Researcher: The target is the ovomucoid-like protein from Simiiformes.

Target sequence: MAHFSLWIQASFIIMLALYFSSDTVTSRLLDNRMPPDCKAYGQPPFPCSREYDPLCASDGLPYGNECMFCLDVRKNKPSLTFQHWNEC

Starting nanobody: EVQLVESGGGVVQPGGSLRLSCAASGSTLSDYYLYWYRQAAGIERELIATISIRGYTRYVDSVKGRFTISRDNSENTMYLQMNSLRAEDTGLYYCAAILPDDVSREKYWGQGTLVTVSS

A model of the two together, with the target as the first chain:
Amino acid sequence: MAHFSLWIQASFIIMLALYFSSDTVTSRLLDNRMPPDCKAYGQPPFPCSREYDPLCASDGLPYGNECMFCLDVRKNKPSLTFQHWNEC
Amino acid sequence: EVQLVESGGGVVQPGGSLRLSCAASGSTLSDYYLYWYRQAAGIERELIATISIRGYTRYVDSVKGRFTISRDNSENTMYLQMNSLRAEDTGLYYCAAILPDDVSREKYWGQGTLVTVSS
Repeated sequence: MAHFSLWIQASFIIMLALYFSSDTVTSRLLDNRMPPDCKAYGQPPFPCSREYDPLCASDGLPYGNECMFCLDVRKNKPSLTFQHWNEC
Repeated sequence: EVQLVESGGGVVQPGGSLRLSCAASGSTLSDYYLYWYRQAAGIERELIATISIRGYTRYVDSVKGRFTISRDNSENTMYLQMNSLRAEDTGLYYCAAILPDDVSREKYWGQGTLVTVSS
């Protein structure tokens, strides 16, 4: 590696840090999963695991996973809707 | 069932700082979404800051850059660092918690701690 390549390596590391920060925000915004289809779970009650794969509901409050969201919407809160995947 | 107790409120001059604490018992905070709310006289309780289980933070615009929410799992405590305080920051400050692993999503509240910003 040539000596002035330290400038290139330093610039690349800085750009990677900025890129990874942007990718983190972009990756969150680019969660391309379809919104939940709660009808696919069948008739409530249905069992849910405790797997943490969160989503945010339209009231701004979290569910721990899709199954829990769908169970509560189908049983108790039919007007509540999905807002986005991942943490609120 | 988690139980929350706020502390650290007091009287401070404009531009001053305070650190609020929210100590928990009955459960570990690591499984909870955590919140700070405030309530000024004659106004509805306002959400001002959140911290998720994974540590993602959100703030309302009026406190962004001045307030910092954090948690310390070893002390089972959440904090609110409040800097550059203004008169409009006066009010009762409440912590709250939600367990997302519970379908009910019941919100557990502290009793509040008073912050007064006056000269």

Modeller: All structures here, and all verdicts on whether binding rises, falls or holds, are computed rather than measured.

Researcher: Numbering sequentially along each chain, the first round makes D101->S and V103->P in the binder's CDR3. What happens?

Modeller: It ranks about the same, so the starting design stays as the reference, the best so far. That design has no reliable docking position. In the variant, S101 grazes target G64 and M68, and P103 rests on M68, but these contacts bring no clear benefit.

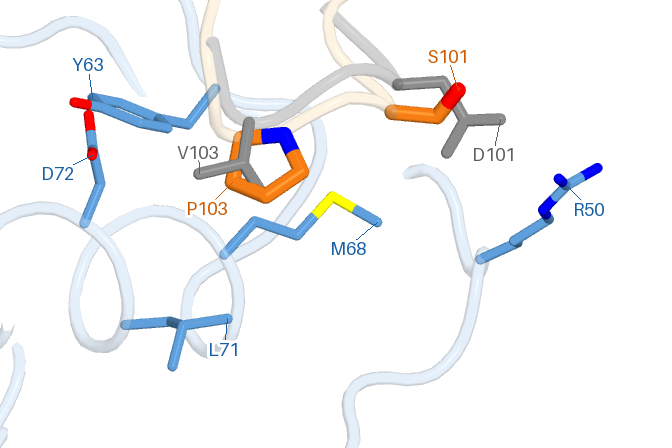
D101->S and V103->P near target R50, Y63 and M68, with old side chains gray, new ones orange and target residues blue. Throughout, dashed lines are the polar contacts of just the one model drawn; a bond that most other predictions lack is treated as absent in the text.

Researcher: What about R58->H in CDR2 with R105->L in CDR3?

Modeller: That ranks worse. Both substitutions give up an arginine's charge and reach, but neither design can be placed on the target with confidence, so contacts cannot explain the drop.

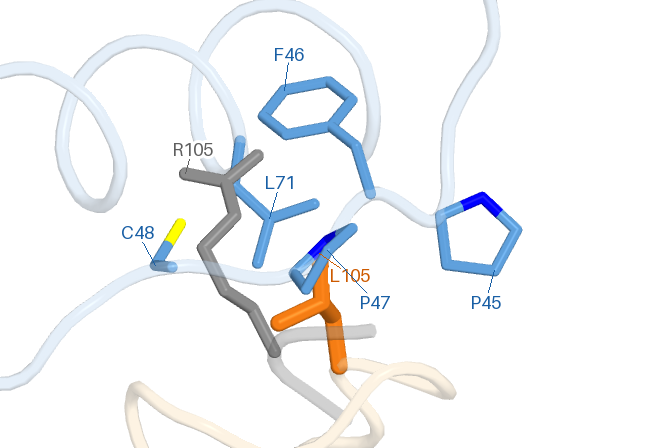
R105->L near target F46, P47 and L71, with the old binder laid onto the new pose.

Researcher: And Y56->N in CDR2 with K107->R in CDR3?

Modeller: The ranking is essentially unchanged, and neither is kept. The amide of N56 forms a hydrogen bond to target E87, and R107 brushes target L61, apparently too little to matter.

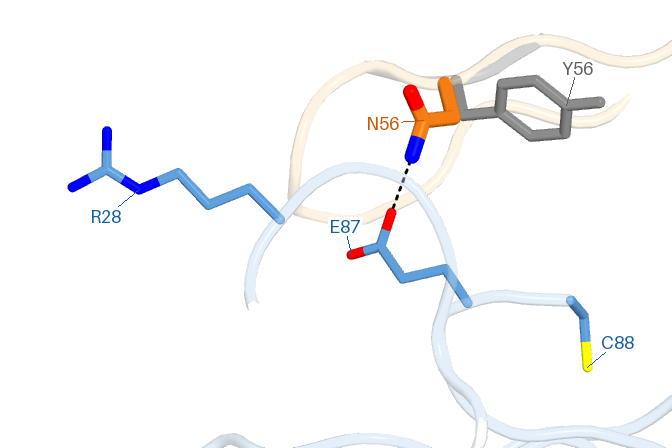
Y56->N beside target R28, E87 and C88.

Researcher: How do L99->D and D101->F, both in CDR3, fare?

Modeller: They rank better and become the reference. The binder now has a defined pose, with F101 lying against target R50, E51, Y52 and G64, while D99 only skims R50. An aromatic ring offers a broad packing surface that aspartate lacks, which is a plausible reason, though the two substitutions are not separated.

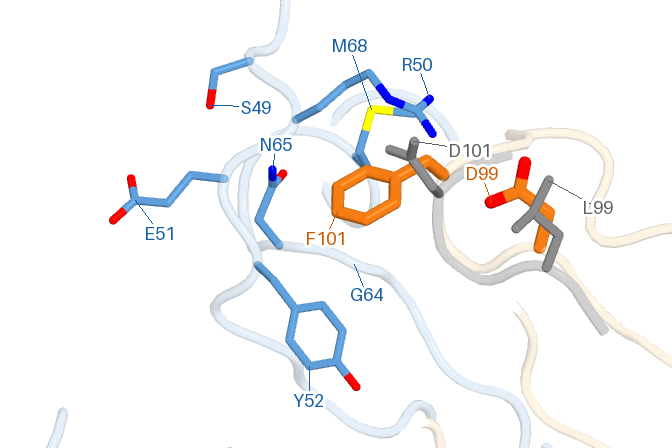
D101->F and L99->D with target R50, E51, Y52 and G64.

Researcher: From there, what do F101->D and R105->P do?

Modeller: The design ranks worse, and its placement becomes uncertain again. Besides the ring at 101, it loses an arginine that forms a salt bridge with target D59, hydrogen-bonds to Y63 and the L61 backbone, and lies along both residues. Proline can supply neither the charge nor those hydrogen bonds. Either loss could be responsible.

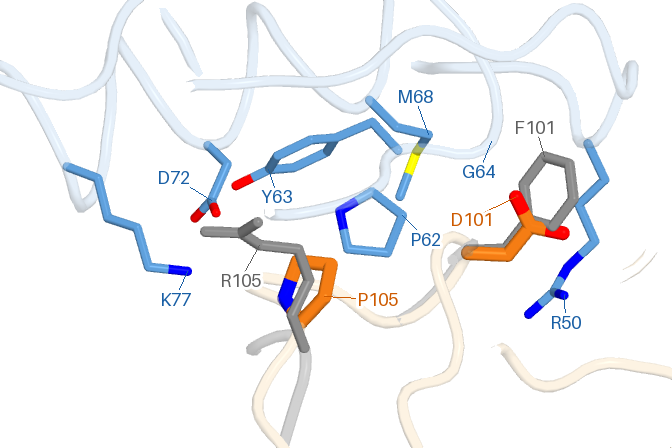
F101->D and R105->P near target R50, Y63, G64 and K77.

Researcher: Next is Y35->E in CDR1 with R54->T in CDR2.

Modeller: This ranks worse too, with no dependable pose. In the reference, binder R54 lies against target Y52 and E87, and its backbone bonds to E87, while binder Y35 lightly touches target L61 and P62. Threonine may be too short for that packing, and glutamate may sit poorly by a nonpolar patch.

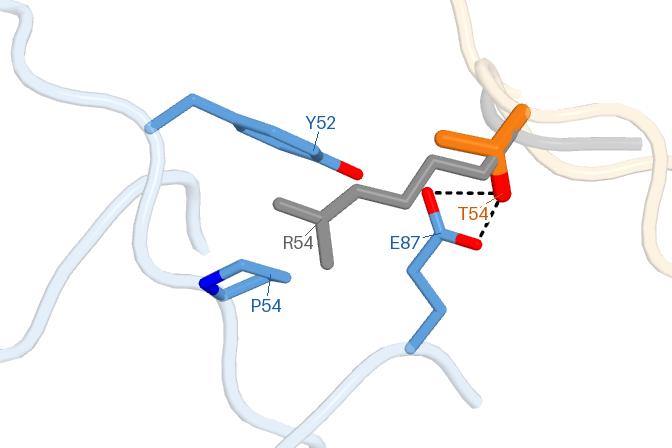
R54->T beside target Y52, P54 and E87.

Researcher: What comes of I53->W in CDR2 with F101->V?

Modeller: It ranks far worse, and the binder no longer docks convincingly. Binder I53 and F101 both touch target Y52, so this disturbs two of that ring's partners at once. Tryptophan may crowd it, while valine probably cannot cover what phenylalanine does.

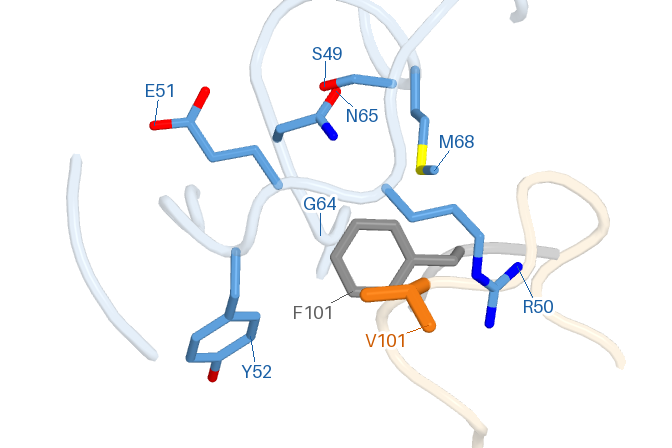
F101->V among target R50, E51, Y52 and G64.

Researcher: And S52->K with R58->Q, both in CDR2?

Modeller: Again the result ranks far worse, without a trustworthy pose. The binder's small S52 sits against target E87 and hydrogen-bonds to it, and lysine may be too long there despite its complementary charge. Glutamine at 58 removes a positive charge near target R28, but any relief fails to rescue the pair.

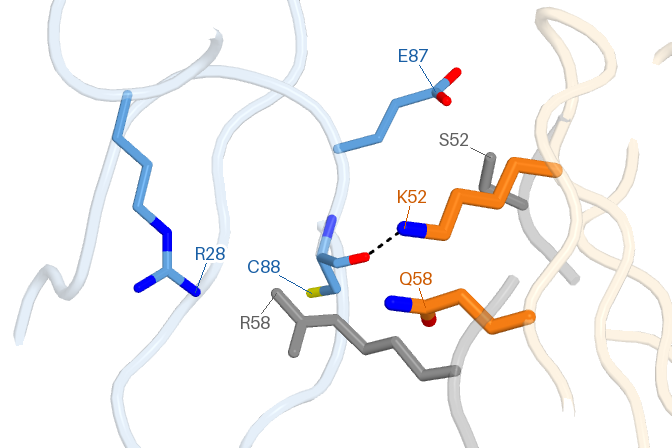
S52->K and R58->Q with target R28, E87 and C88.

Researcher: Suppose the round makes I53->K and K107->L.

Modeller: Then it ranks worse. K53 still lies against target Y52, but L107 gives up a faint touch on target L61, and binder P100 loses its packing against target G64. A flexible, charged lysine may be a poorer partner for the ring than isoleucine, although the changes in CDR3 could matter as much.

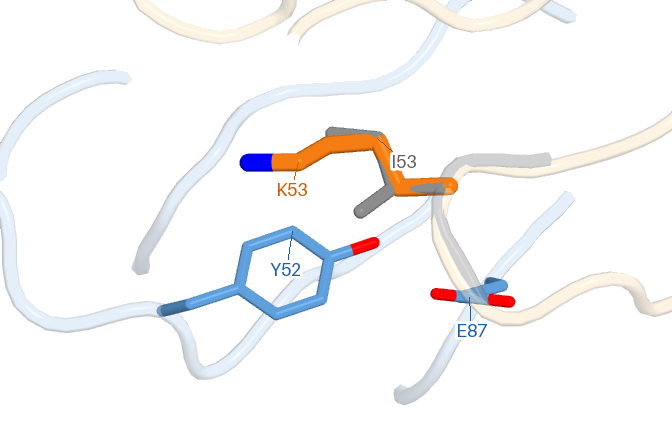
I53->K beside target Y52 and E87.

Researcher: How about Y56->S with R58->K?

Modeller: This pair ranks better and is carried forward. Position 56 only grazes target E87, before and after. At 58, arginine sits close to the like-charged target R28, whereas lysine packs against target C88. Binder F101 also gains contact with target M68. The added packing may explain the gain, but neither substitution can be credited alone.

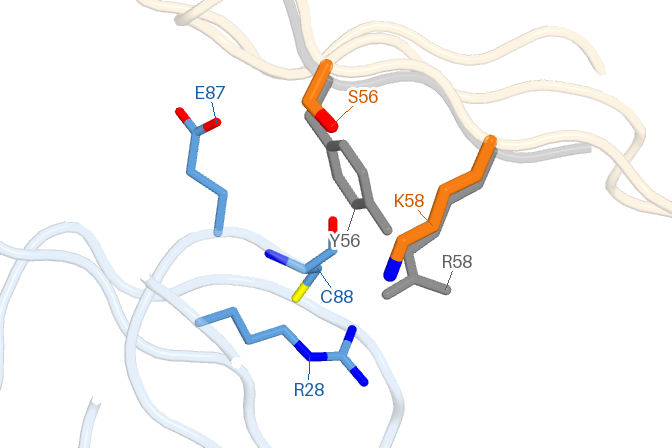
Y56->S and R58->K near target R28, E87 and C88.

Researcher: On that reference, what follows from Y35->V and R54->L?

Modeller: The variant ranks far worse. L54 still touches target E87 but loses the backbone hydrogen bond to it and the contact with Y52, and V35 keeps just a brush with target L61. Elsewhere, binder Y33 loses its bond to target C88, I53 leaves target Y52, and P100 leaves target P62. New contacts from binder V103 and S104 to target L71 and K77 do not compensate, which suggests that the binder shifts into a poorer fit.

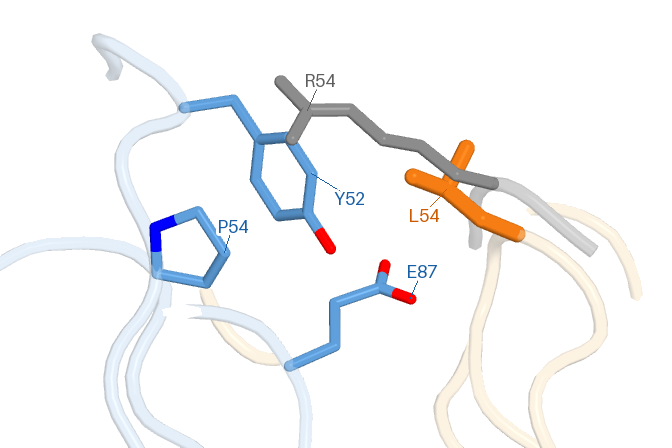
R54->L with target Y52, P54 and E87.

Researcher: What about I98->L and V103->P in CDR3?

Modeller: They rank better, giving a new reference. L98 covers target L61 and P62 as isoleucine does. P103 touches less than valine, trading packing on target M68 and D72 for a graze of D72. However, binder I53 gains a backbone hydrogen bond to target E87. Leucine's different branching or proline's stiffness may help the loops settle together.

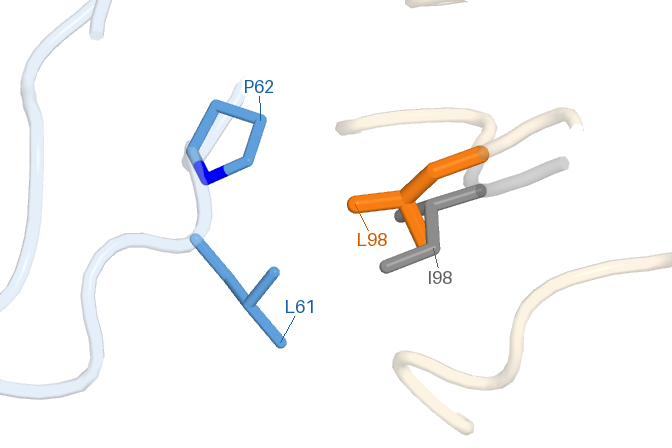
I98->L against target L61 and P62.

Researcher: Then K58->S with F101->K?

Modeller: That ranks far worse, and no reliable pose remains. It removes the ring spanning target R50, E51, Y52, G64 and M68, along with the lysine resting on target C88. Lysine at 101 lacks a flat face and might also be repelled by R50.

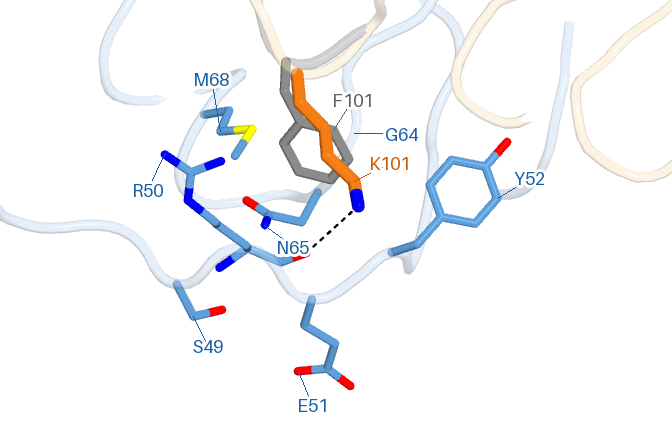
F101->K among target R50, E51, Y52, G64 and M68.

Researcher: K58->R and L98->I restore two starting residues. How does that compare?

Modeller: It ranks far worse, conservative as both substitutions are. R58 keeps the packing on target C88 and even bonds to its backbone, and I98 still covers target L61 and P62. The visible loss is the backbone bond from binder I53 to target E87, so the contacts hardly account for so large a drop.

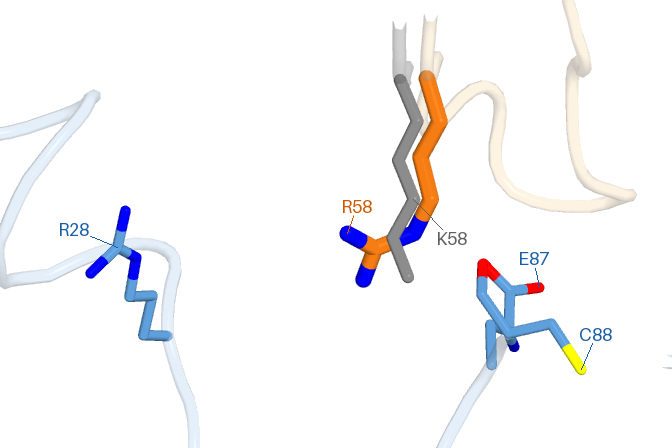
K58->R beside target R28, E87 and C88.

Researcher: What does S52->R with P103->A give?

Modeller: A design that ranks worse. Binder R52 reaches the backbone of target C88 and still touches E87, but serine's hydrogen bond to E87 is gone. A103 only skims target D72 and K77. Although binder R54 picks up target P54, K58 comes off target C88 and L98 off target L61. The long arginine may displace its neighbours, or alanine may loosen CDR3.

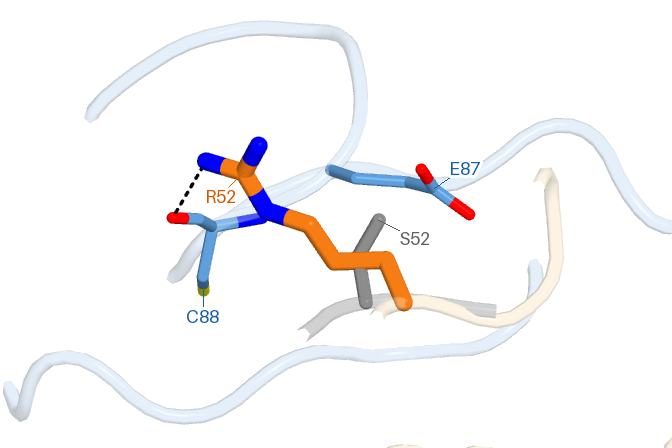
S52->R with target E87 and C88.

Researcher: And Y33->R in CDR1 with R105->I?

Modeller: Those rank far worse. R33 retains tyrosine's contact with target P62 and its bond to the C88 backbone, but packs against C88 instead of E87. I105 makes no lasting contact, so the salt bridge to target D59 and the hydrogen bonds to L61, P62 and Y63 vanish. That network seems the likeliest cost, though binder I53 also loses its bond to E87, and L98 its contact with L61.

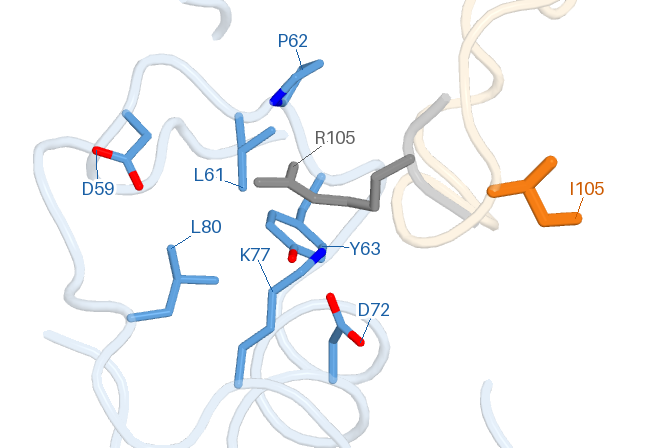
R105->I near target D59, L61, P62, Y63 and K77.

Researcher: How does Y33->W with K58->I turn out?

Modeller: Far worse than the reference. W33 lies against target P62, E87 and C88 and hydrogen-bonds to Y52, but tyrosine's bond to the C88 backbone is lost. I58 scarcely reaches C88, and binder I53 loses its bond to E87. The pair appears to disturb the fit around the target's C-terminus.

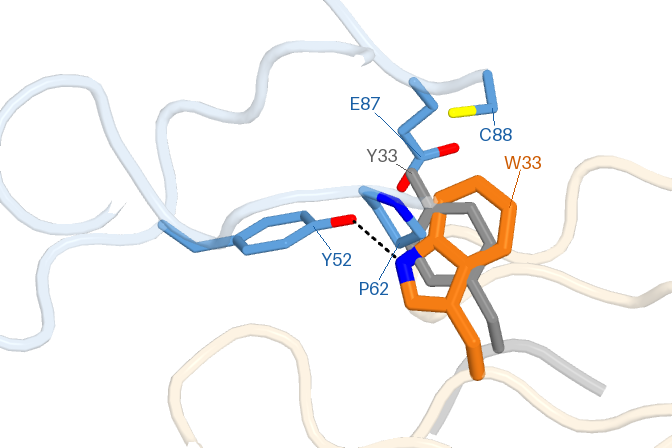
Y33->W among target Y52, P62, E87 and C88.

Researcher: What about S56->N with L98->I?

Modeller: It ranks worse. N56 gains a hydrogen bond to target E87, but I98 now packs against target L61 without P62. Binder I53 loses its backbone bond to E87, and F101 its contact with target M68. Both returns to isoleucine at 98 lose that I53 bond, hinting that leucine helps seat the binder, though each comes with a second substitution.

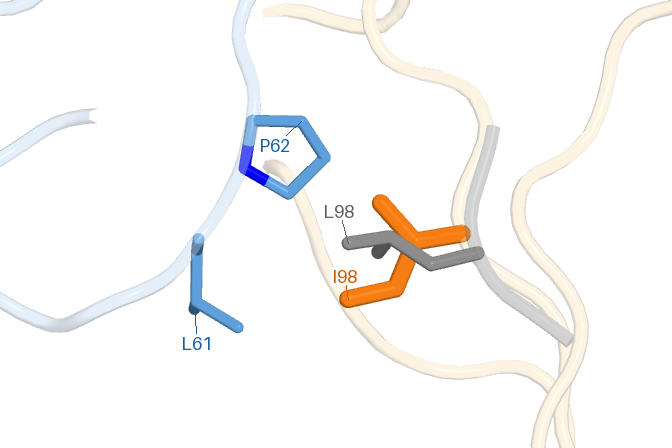
L98->I beside target L61 and P62.

Researcher: Which design is best overall?

Modeller: The one carrying Y56->S, R58->K, I98->L, L99->D, D101->F and V103->P. It ranks far better than the start, and its interface is predicted with moderate confidence.

Its sequence: EVQLVESGGGVVQPGGSLRLSCAASGSTLSDYYLYWYRQAAGIERELIATISIRGSTKYVDSVKGRFTISRDNSENTMYLQMNSLRAEDTGLYYCAALDPFDPSREKYWGQGTLVTVSS

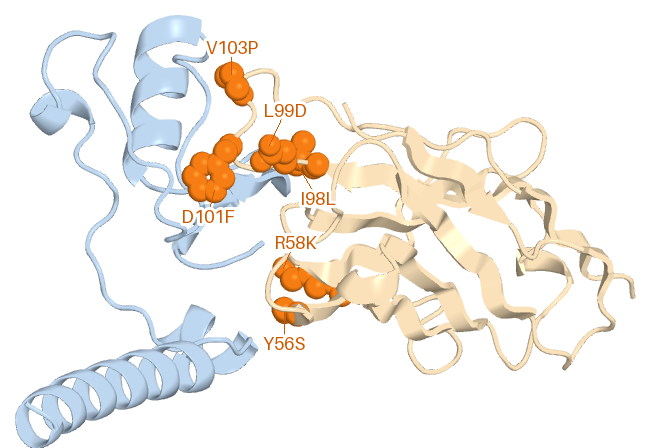
The whole final complex, with the target pale blue, the binder pale orange and side chains that differ from the start as orange spheres.

Researcher: So what does this target want from a binder?

Modeller: The substitutions come in pairs, so preferences at single positions are inferences. In CDR3, the predictions favor an aromatic F101 spread over target R50, E51, Y52, G64 and M68. They also favor a long, positive R105, which pairs with target D59 and hydrogen-bonds along the L61 to Y63 strand despite the nearby K77. Binder L98 and P100 add nonpolar packing on that strand, and P100 bonds backbone to backbone with target G64.

Around target Y52, E87 and C88, the favored binder residues are Y33 for its ring and hydrogen bond, a small polar S52, a nonpolar I53 and a long R54, with the backbones of the last two bonding to E87. Binder K58 rests on C88, though it remains near the positive target R28.

The predictions argue against small or charged residues at 101, loss of arginine at 54 or 105, long side chains at 52, and replacing Y33 or I53. Even isoleucine at 98 deserves caution, and a new hydrogen bond is not expected to improve binding if the existing contacts around target E87 give way.